How does a binder grip a surface that mixes greasy side chains with charged ones? This site, spread over helices, strands and a loop, offers leucines, an isoleucine and a tyrosine among glutamates, lysines and arginines. A partner has to cover the nonpolar groups without stranding the charges away from water. The target is an archaeal RelE/ParE family toxin from a type II toxin-antitoxin system, and the binder is a nanobody.

The target sequence is MNYEVHLSSNAYSFLKRLEKGYRTRIIGKLEMLSREPYMKDVKKIAGRKESLFRVRVGPYRILYEVLEEKKVILVIKIDKRSRVYR

The starting nanobody is QVQLQESGGGLVQAGGSLRLSCAASGRTSSVSAMGWFRQAPGTEREFVAAISRRSGRAYYADSVKGRFTISIDKAKNTVYLQMNSLKPEDTAVYYCAAGNIFFFPEGRRYWGQGTQVTVSS

The two are predicted to dock like this:
């Protein structure tokens, strides 16, 4: 139980509006990340000054940053993976 | 594995104050935060406030910001909720909780049994 999980305002608002079933699944994934932020099913995002990662939960993608010095996971945003601009 | 004991609930007039306490025991190292949810009849349990056991950083629901203050005594493993300027809308059963993801009731966590807060007009 090693990392604190913080939500950006956008991530919090997204989860608040989300239907309960998917909110439960996303929160479950965040609990797993709090124990193991570098799980093998996450993807590191290149080219950033901080370690940025993404992970999927159903149709949703969670973008987060690991602040190792403080032992914090900052959830930057959560969005749907749809191809909205096809 | 973590036991939570609440106290401090009661009946108070609008505009008044109450202080809730929650003592934690057991394997408290397994949780990073403690805090409070509340539930009025016919509603979902909603987040009120949380505090990090490591940093002491506090988080509040919008409906209580500026009126409620959460604090922690790490030596006693006890969190406090100072509730000022109470309104009838604050009437609920208040549950102490301990866990790692705190902002929504869906997370896995330990719960106290709840303490009633009733705010009369």
């Amino acid at each position: 139980m090693n990392y604190e999980v913080h939500l950006s305002s956008n991530a919090y608002s997204f989860l608040k509006r989300l239907e309960k079933g998917y909110r439960t699944r996303i929160i479950g994934k965040l609990e797993m990340l709090s124990r193991e932020p570098y799980m093998k099913d996450v993807k590191k995002i290149a080219g950033r000054k901080e370690s940025l990662f993404r992970v999927r939960v159903g149709p949703y993608r969670i973008l987060y940053e690991v602040l190792e010095e403080k032992k914090v996971i900052l959830v930057i945003k959560i969005d749907k993976r749809s191809r909205v601009y096809r | 594995q973590v036991q939570l004991q609440e106290s401090g609930g009661g009946l108070v007039q609008a505009g008044g104050s109450l202080r809730l306490s929650c003592a934690a025991s057991g394997r408290t190292s397994s949780v990073s935060a403690m805090g409070w949810f509340r539930q009025a009849p016919g509603t979902e349990r909603e987040f009120v406030a949380a505090i990090s056991r490591r940093s002491g950083r506090a988080y509040y629901a919008d409906s209580v910001k500026g009126r409620f203050t959460i604090s922690i005594d790490k030596a006693k493993n006890t969190v406090y909720l100072q509730m000022n300027s109470l309104k009838p809308e604050d009437t609920a059963v208040y549950y102490c909780a301990a866990g790692n993801i705190f902002f929504f009731p869906e997370g896995r966590r330990y719960w106290g049994q709840g303490t009633q807060v009733t705010v009369s007009s």

Residues are numbered sequentially along each chain, without antibody numbering conventions. All structures and binding effects here are computed, and only experiments could confirm them. Each round is compared with the parent, the best design so far.

What does R54Y+F104L do to complex formation? Complex formation is predicted to be disfavoured, and both substitutions are dropped. In the parent, Arg54 of CDR2 hydrogen-bonds to the backbone of target Asn2 and Lys71, while Phe104 of CDR3 lies against target Tyr12, Leu15, Lys16, Arg23 and Ile27. The variant cannot be placed reliably on the target, and either change could be responsible.

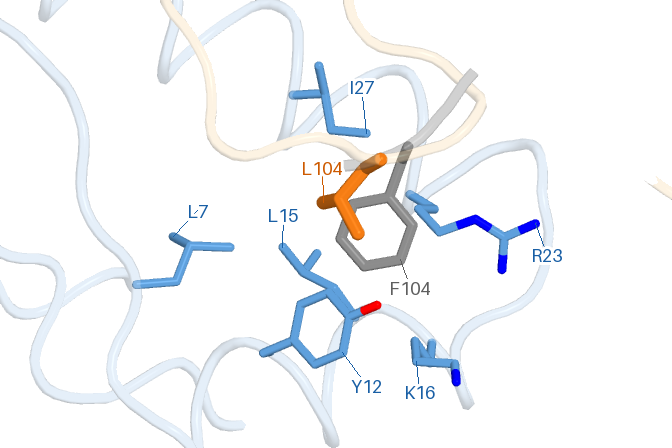
F104L beside target Tyr12, Leu15 and Ile27, with the old side chain gray, the new one orange and target residues blue. Throughout, dashed lines are the polar contacts of just the one model drawn; only those that persist from model to model count as bonds in the text.

Is it true that the I101L variant and the parent bind about equally? True, according to the prediction, so the parent stays. Ile101 in CDR3 rests on target Val5, Ile27, Leu30 and Glu31, and leucine keeps all but Glu31. The two isomers seem to cover this mostly nonpolar patch similarly.

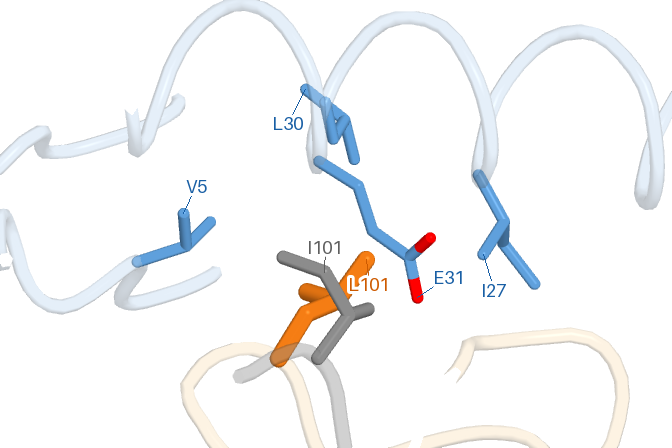
I101L with target Val5, Ile27, Leu30 and Glu31.

Does S29R+F104G reduce affinity? Yes, predicted affinity falls, and the pair is discarded. Ser29 in CDR1 has no lasting contact to lose, whereas glycine removes the entire ring that meets target Tyr12 and its neighbours. No dependable complex emerges. The missing ring is the likelier cause, though the new arginine may contribute.

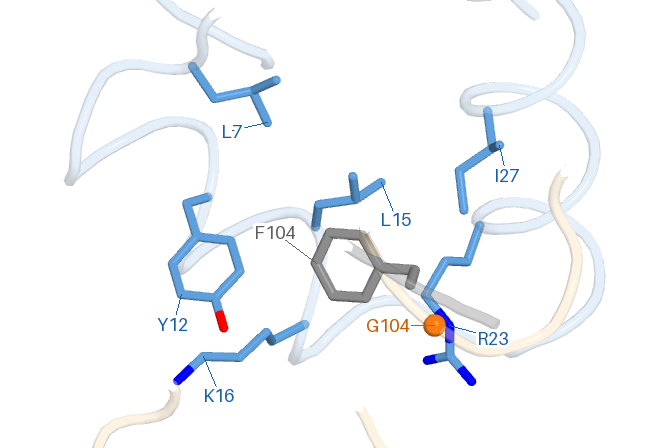
F104G with target Tyr12, Leu15, Arg23 and Ile27.

Is S29G+F104L good or bad for binding? Bad, in the prediction, and the parent is retained. The binder again finds no clear seat on the target. Ser29 lies outside the contacts, so suspicion falls on position 104, where leucine preserves the greasiness but lacks the broad, flat face of phenylalanine.

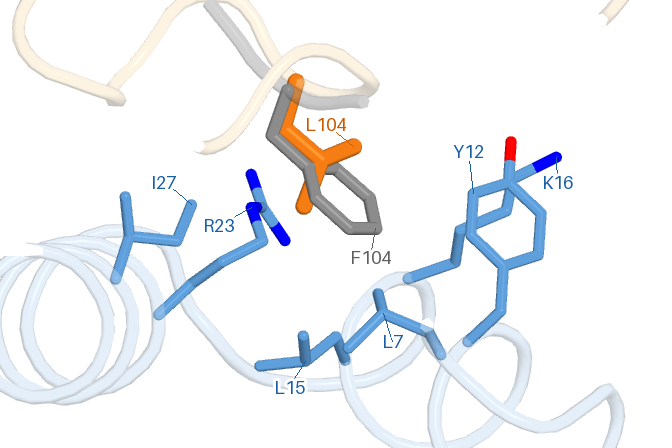
F104L with target Leu7, Tyr12, Leu15 and Lys16.

Say we put R54F+G107N into the binder: gain, loss or no real change? A predicted loss, so neither is kept. Phenylalanine cannot supply the side-chain hydrogen bonds of Arg54. Gly107 in CDR3 only grazes target Ile27 and Glu31, but asparagine could crowd that spot or restrict the loop's shape. The modelled arrangement is too uncertain to tell these explanations apart.

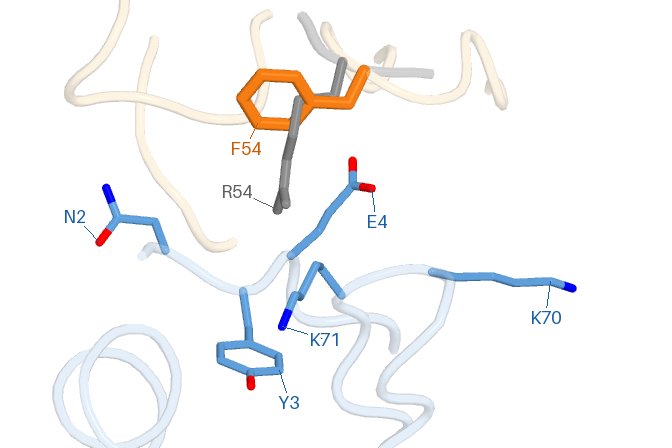
R54F with target Asn2, Glu4 and Lys71.

Does R54K+S55A tighten or loosen the modelled complex? Neither, and the parent stands. Lys54 gives up the bonds to target Asn2 and Lys71, instead leaning on target Glu4 and forming a backbone hydrogen bond with it. Ala55 makes one too, where serine only brushed Glu4. Meanwhile binder Arg108 loses its backbone bond to target Glu31, so gains and losses may cancel.

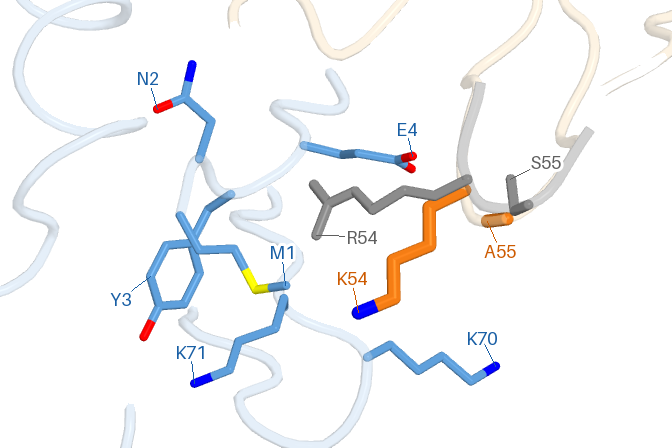
R54K+S55A with target Asn2, Glu4 and Lys71.

How does R54Q affect complex formation? It is predicted to leave it about unchanged, and is not adopted. Glutamine trades the arginine's hydrogen bonds for glancing contact with target Asn2, Glu4, Lys70 and Lys71, while binder Asn100 picks up a hydrogen bond to Asn2. Neither the charge nor the particular bonds of Arg54 appear essential.

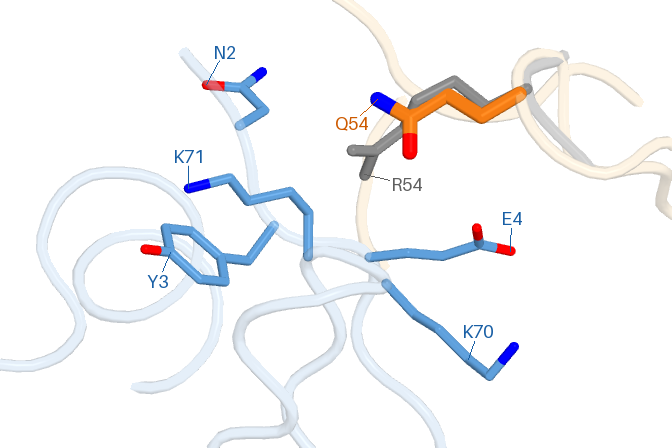
R54Q with target Asn2, Glu4, Lys70 and Lys71.

True or false: the S29A+E106L variant binds about as well as the parent? False; it is predicted to bind worse and is set aside. Glu106 in CDR3 forms a salt bridge with target Arg23 and also touches Thr24. Leucine cannot pair with that positive charge, and the variant has no well-defined binding mode. Since Ser29 makes no steady contact, the lost acid is the more plausible cause, though it is not tested alone.

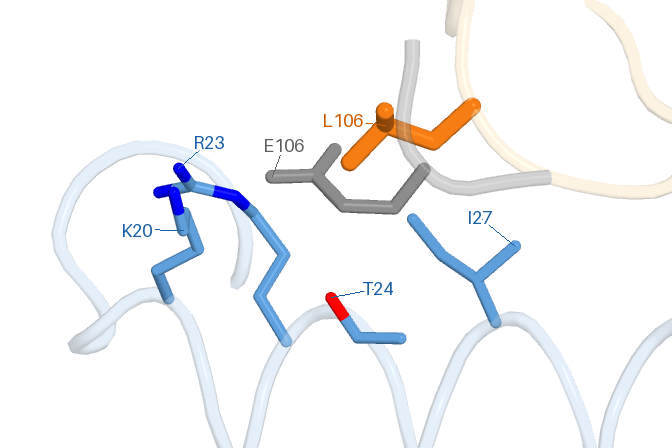
E106L with target Lys20, Arg23, Thr24 and Ile27.

Does R53G+F103M lower affinity? No, computed affinity seems steady, and the parent is unchanged. Arg53 in CDR2 has only a faint contact with target Glu4 to surrender. In CDR3, Met103 keeps the phenylalanine's contact with target Tyr12 but lets go of Leu7, which binder Phe104 takes over. That handover may explain the tolerance, even though binder Arg108 now approaches the like-charged target Arg35.

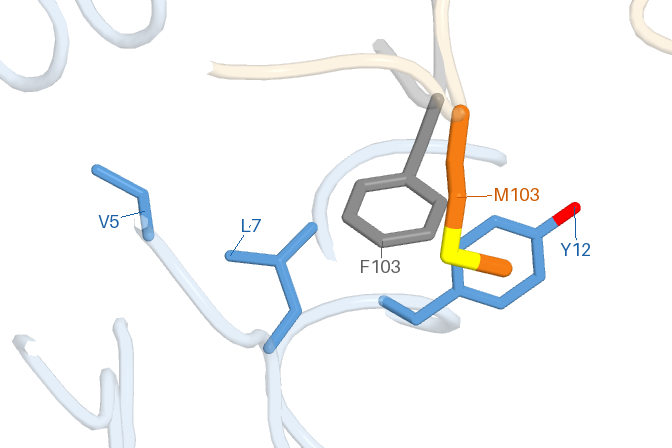
F103M with target Val5, Leu7 and Tyr12.

Is I101T good or bad for binding? Neither, in the model, so isoleucine stays. Threonine loses target Ile27 but still meets Val5, Leu30 and Glu31, and adds a hydrogen bond to Glu31. At this border between nonpolar and charged surface, a polar bond can apparently make up for a little less packing.

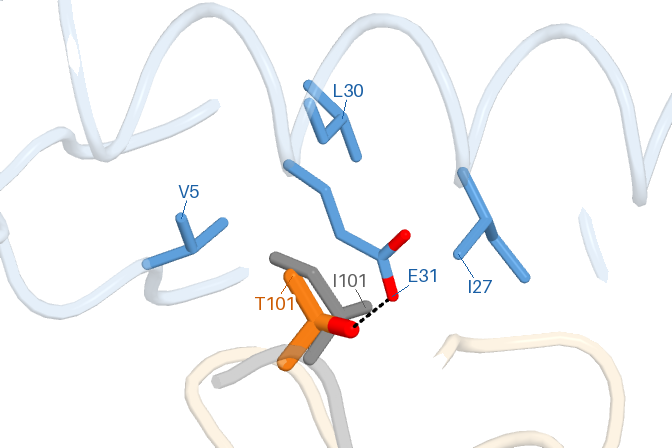
I101T with target Val5, Ile27, Leu30 and Glu31.

Would R57S+F104G bring a gain, a loss or no real change? A loss is predicted, and the pair is rejected. Arg57 in CDR2 has no consistent contact with the target. As in the earlier round with Gly104, no trustworthy complex forms, which points to the shared removal of the ring.

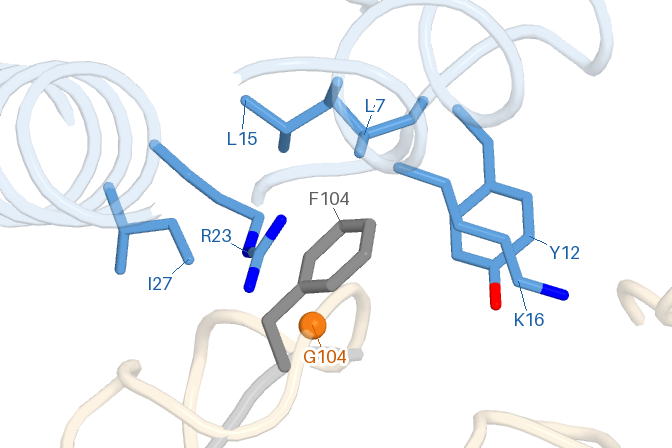
F104G with target Leu7, Tyr12, Leu15 and Ile27.

Does F104L by itself tighten or loosen the modelled complex? It loosens it, and phenylalanine stays. With nothing else altered, the binder loses its well-defined position, so this substitution is enough to account for both earlier pairs containing it. The ring probably spans target Tyr12, Leu15 and Ile27 and the hydrocarbon stems of Lys16 and Arg23 in a way the smaller leucine cannot.

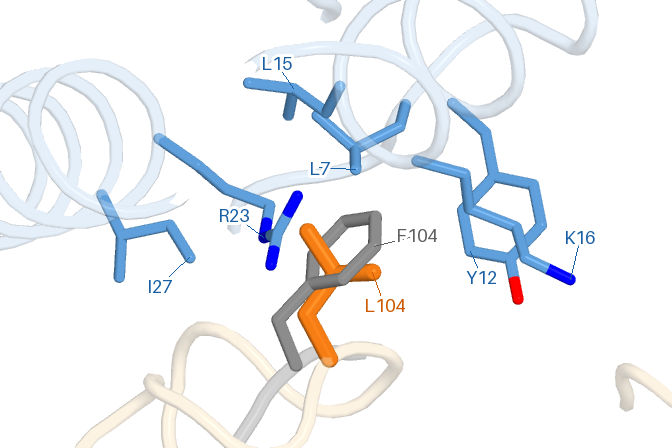
F104L with target Tyr12, Leu15, Lys16, Arg23 and Ile27.

What is the outlook for complex formation with S30W? It is predicted to be essentially unaffected, and the parent carries on. Ser30 in CDR1 has no stable contact, and the much larger tryptophan merely skims target Asn2. Binder Arg54 gains a salt bridge with target Glu4, without a clear benefit. Bulk probably achieves little where it finds so little to cover.

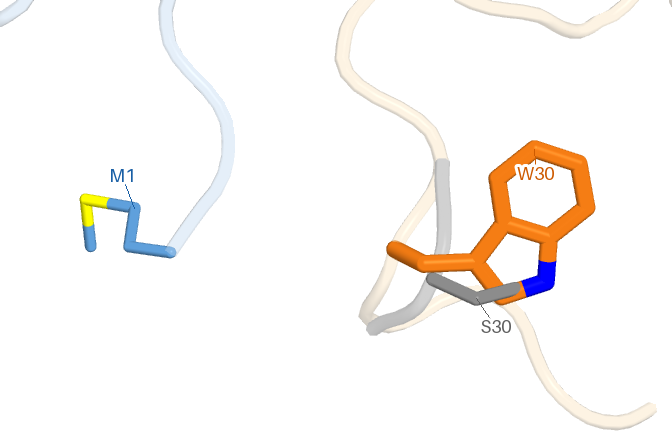
S30W with target Met1.

Do the R54M+F104V variant and the parent bind about equally? No; the variant is expected to bind worse and is not kept. Methionine removes the hydrogen-bonding group at 54, valine shrinks the side chain at 104, and the complex cannot be modelled with confidence. Given the result with leucine, valine is the stronger suspect, but the effect of Met54 remains unknown.

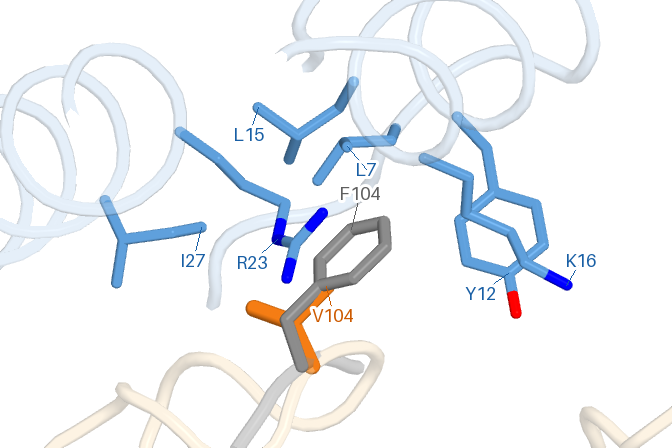
F104V with target Tyr12, Leu15, Arg23 and Ile27.

Does A33V+I101L reduce affinity? No, predicted affinity rises greatly, and this variant becomes the parent. Ala33 in CDR1 has no steady contact, but valine reaches target Glu4. Around it, binder Ser32 gains a hydrogen bond to Glu4, and binder Phe102 settles against target Glu4 and His6. Leu101 holds target Val5, Leu30 and Glu31 but not Ile27, and binder Arg108 loses its backbone bond to Glu31.

Because I101L alone makes little difference, the gain depends on A33V, whether by itself or together with leucine. The extra methyl groups may fill a gap and help seat both loops against the target strand.

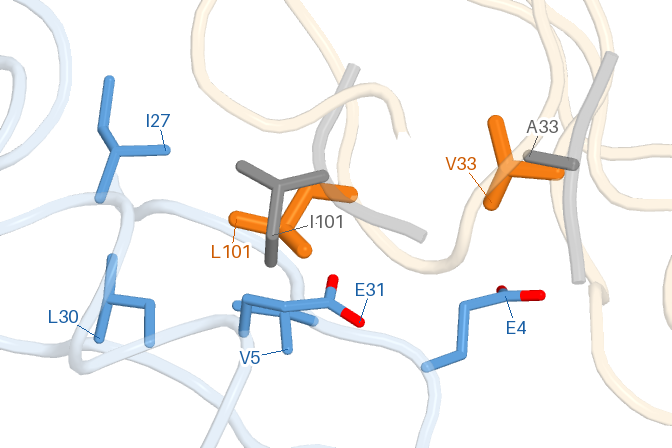
A33V+I101L with target Glu4, Val5, Ile27, Leu30 and Glu31.

Is R108Y good or bad for binding? Good, by the prediction, and it joins A33V+I101L. Neither arginine nor tyrosine at this CDR3 position has a steady target contact in the new background, so direct contacts do not explain the gain. Elsewhere, binder Asn100 comes to rest on target Ser34, and binder Glu106 gains a hydrogen bond to target Thr24. A shift in the loop, or less positive charge near target Arg35, might be responsible.

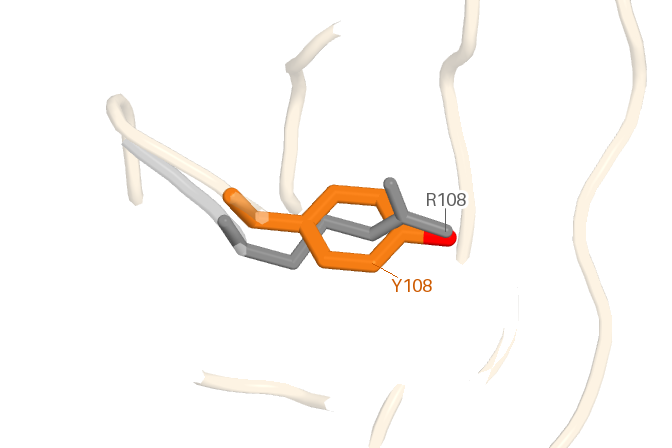
R108Y, with no target residue close enough to be drawn.

Which design comes out best overall? The one carrying A33V+I101L+R108Y, which is predicted to bind far better than the starting nanobody and has a confidently modelled interface.

Its sequence is QVQLQESGGGLVQAGGSLRLSCAASGRTSSVSVMGWFRQAPGTEREFVAAISRRSGRAYYADSVKGRFTISIDKAKNTVYLQMNSLKPEDTAVYYCAAGNLFFFPEGYRYWGQGTQVTVSS

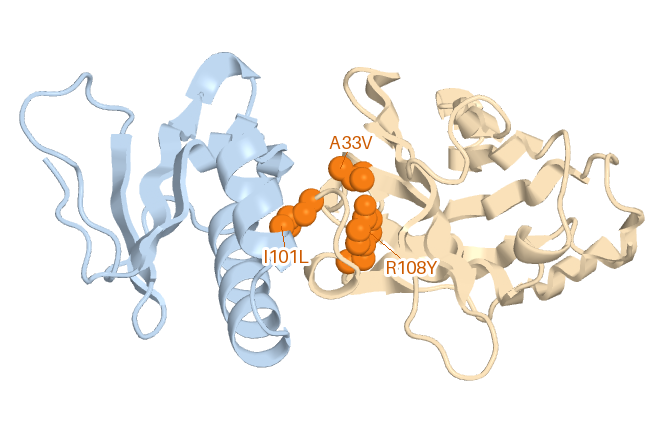
The whole final complex, with the target pale blue, the binder pale orange and the side chains that differ from the start as orange spheres.

So what does this target want from a binder? The predictions favour a large aromatic side chain at binder position 104, where phenylalanine covers target Leu7, Tyr12, Leu15, Lys16, Arg23 and Ile27. They also favour, less conclusively, an acid at 106 to pair with target Arg23 and hydrogen-bond to Thr24. Along the target strand, they favour a close fit around Glu4, with Val33 and Phe102 providing packing and Ser32 and Ser52 providing hydrogen bonds, while binder Asn100 bonds backbone to backbone with target Val5. At 108, tyrosine is preferred to arginine, apparently for indirect reasons.

Other binder positions allow more freedom. Position 101 accepts isoleucine, leucine or threonine in the starting background, 103 accepts methionine in the one pair tried, and 54 accepts arginine, lysine or glutamine. The clearest thing to avoid is shrinking Phe104, since every variant that does so is predicted to bind worse. Replacing Glu106 with a nonpolar residue also looks risky, as does pairing R54F with G107N, and extra bulk at position 30 brings no predicted reward.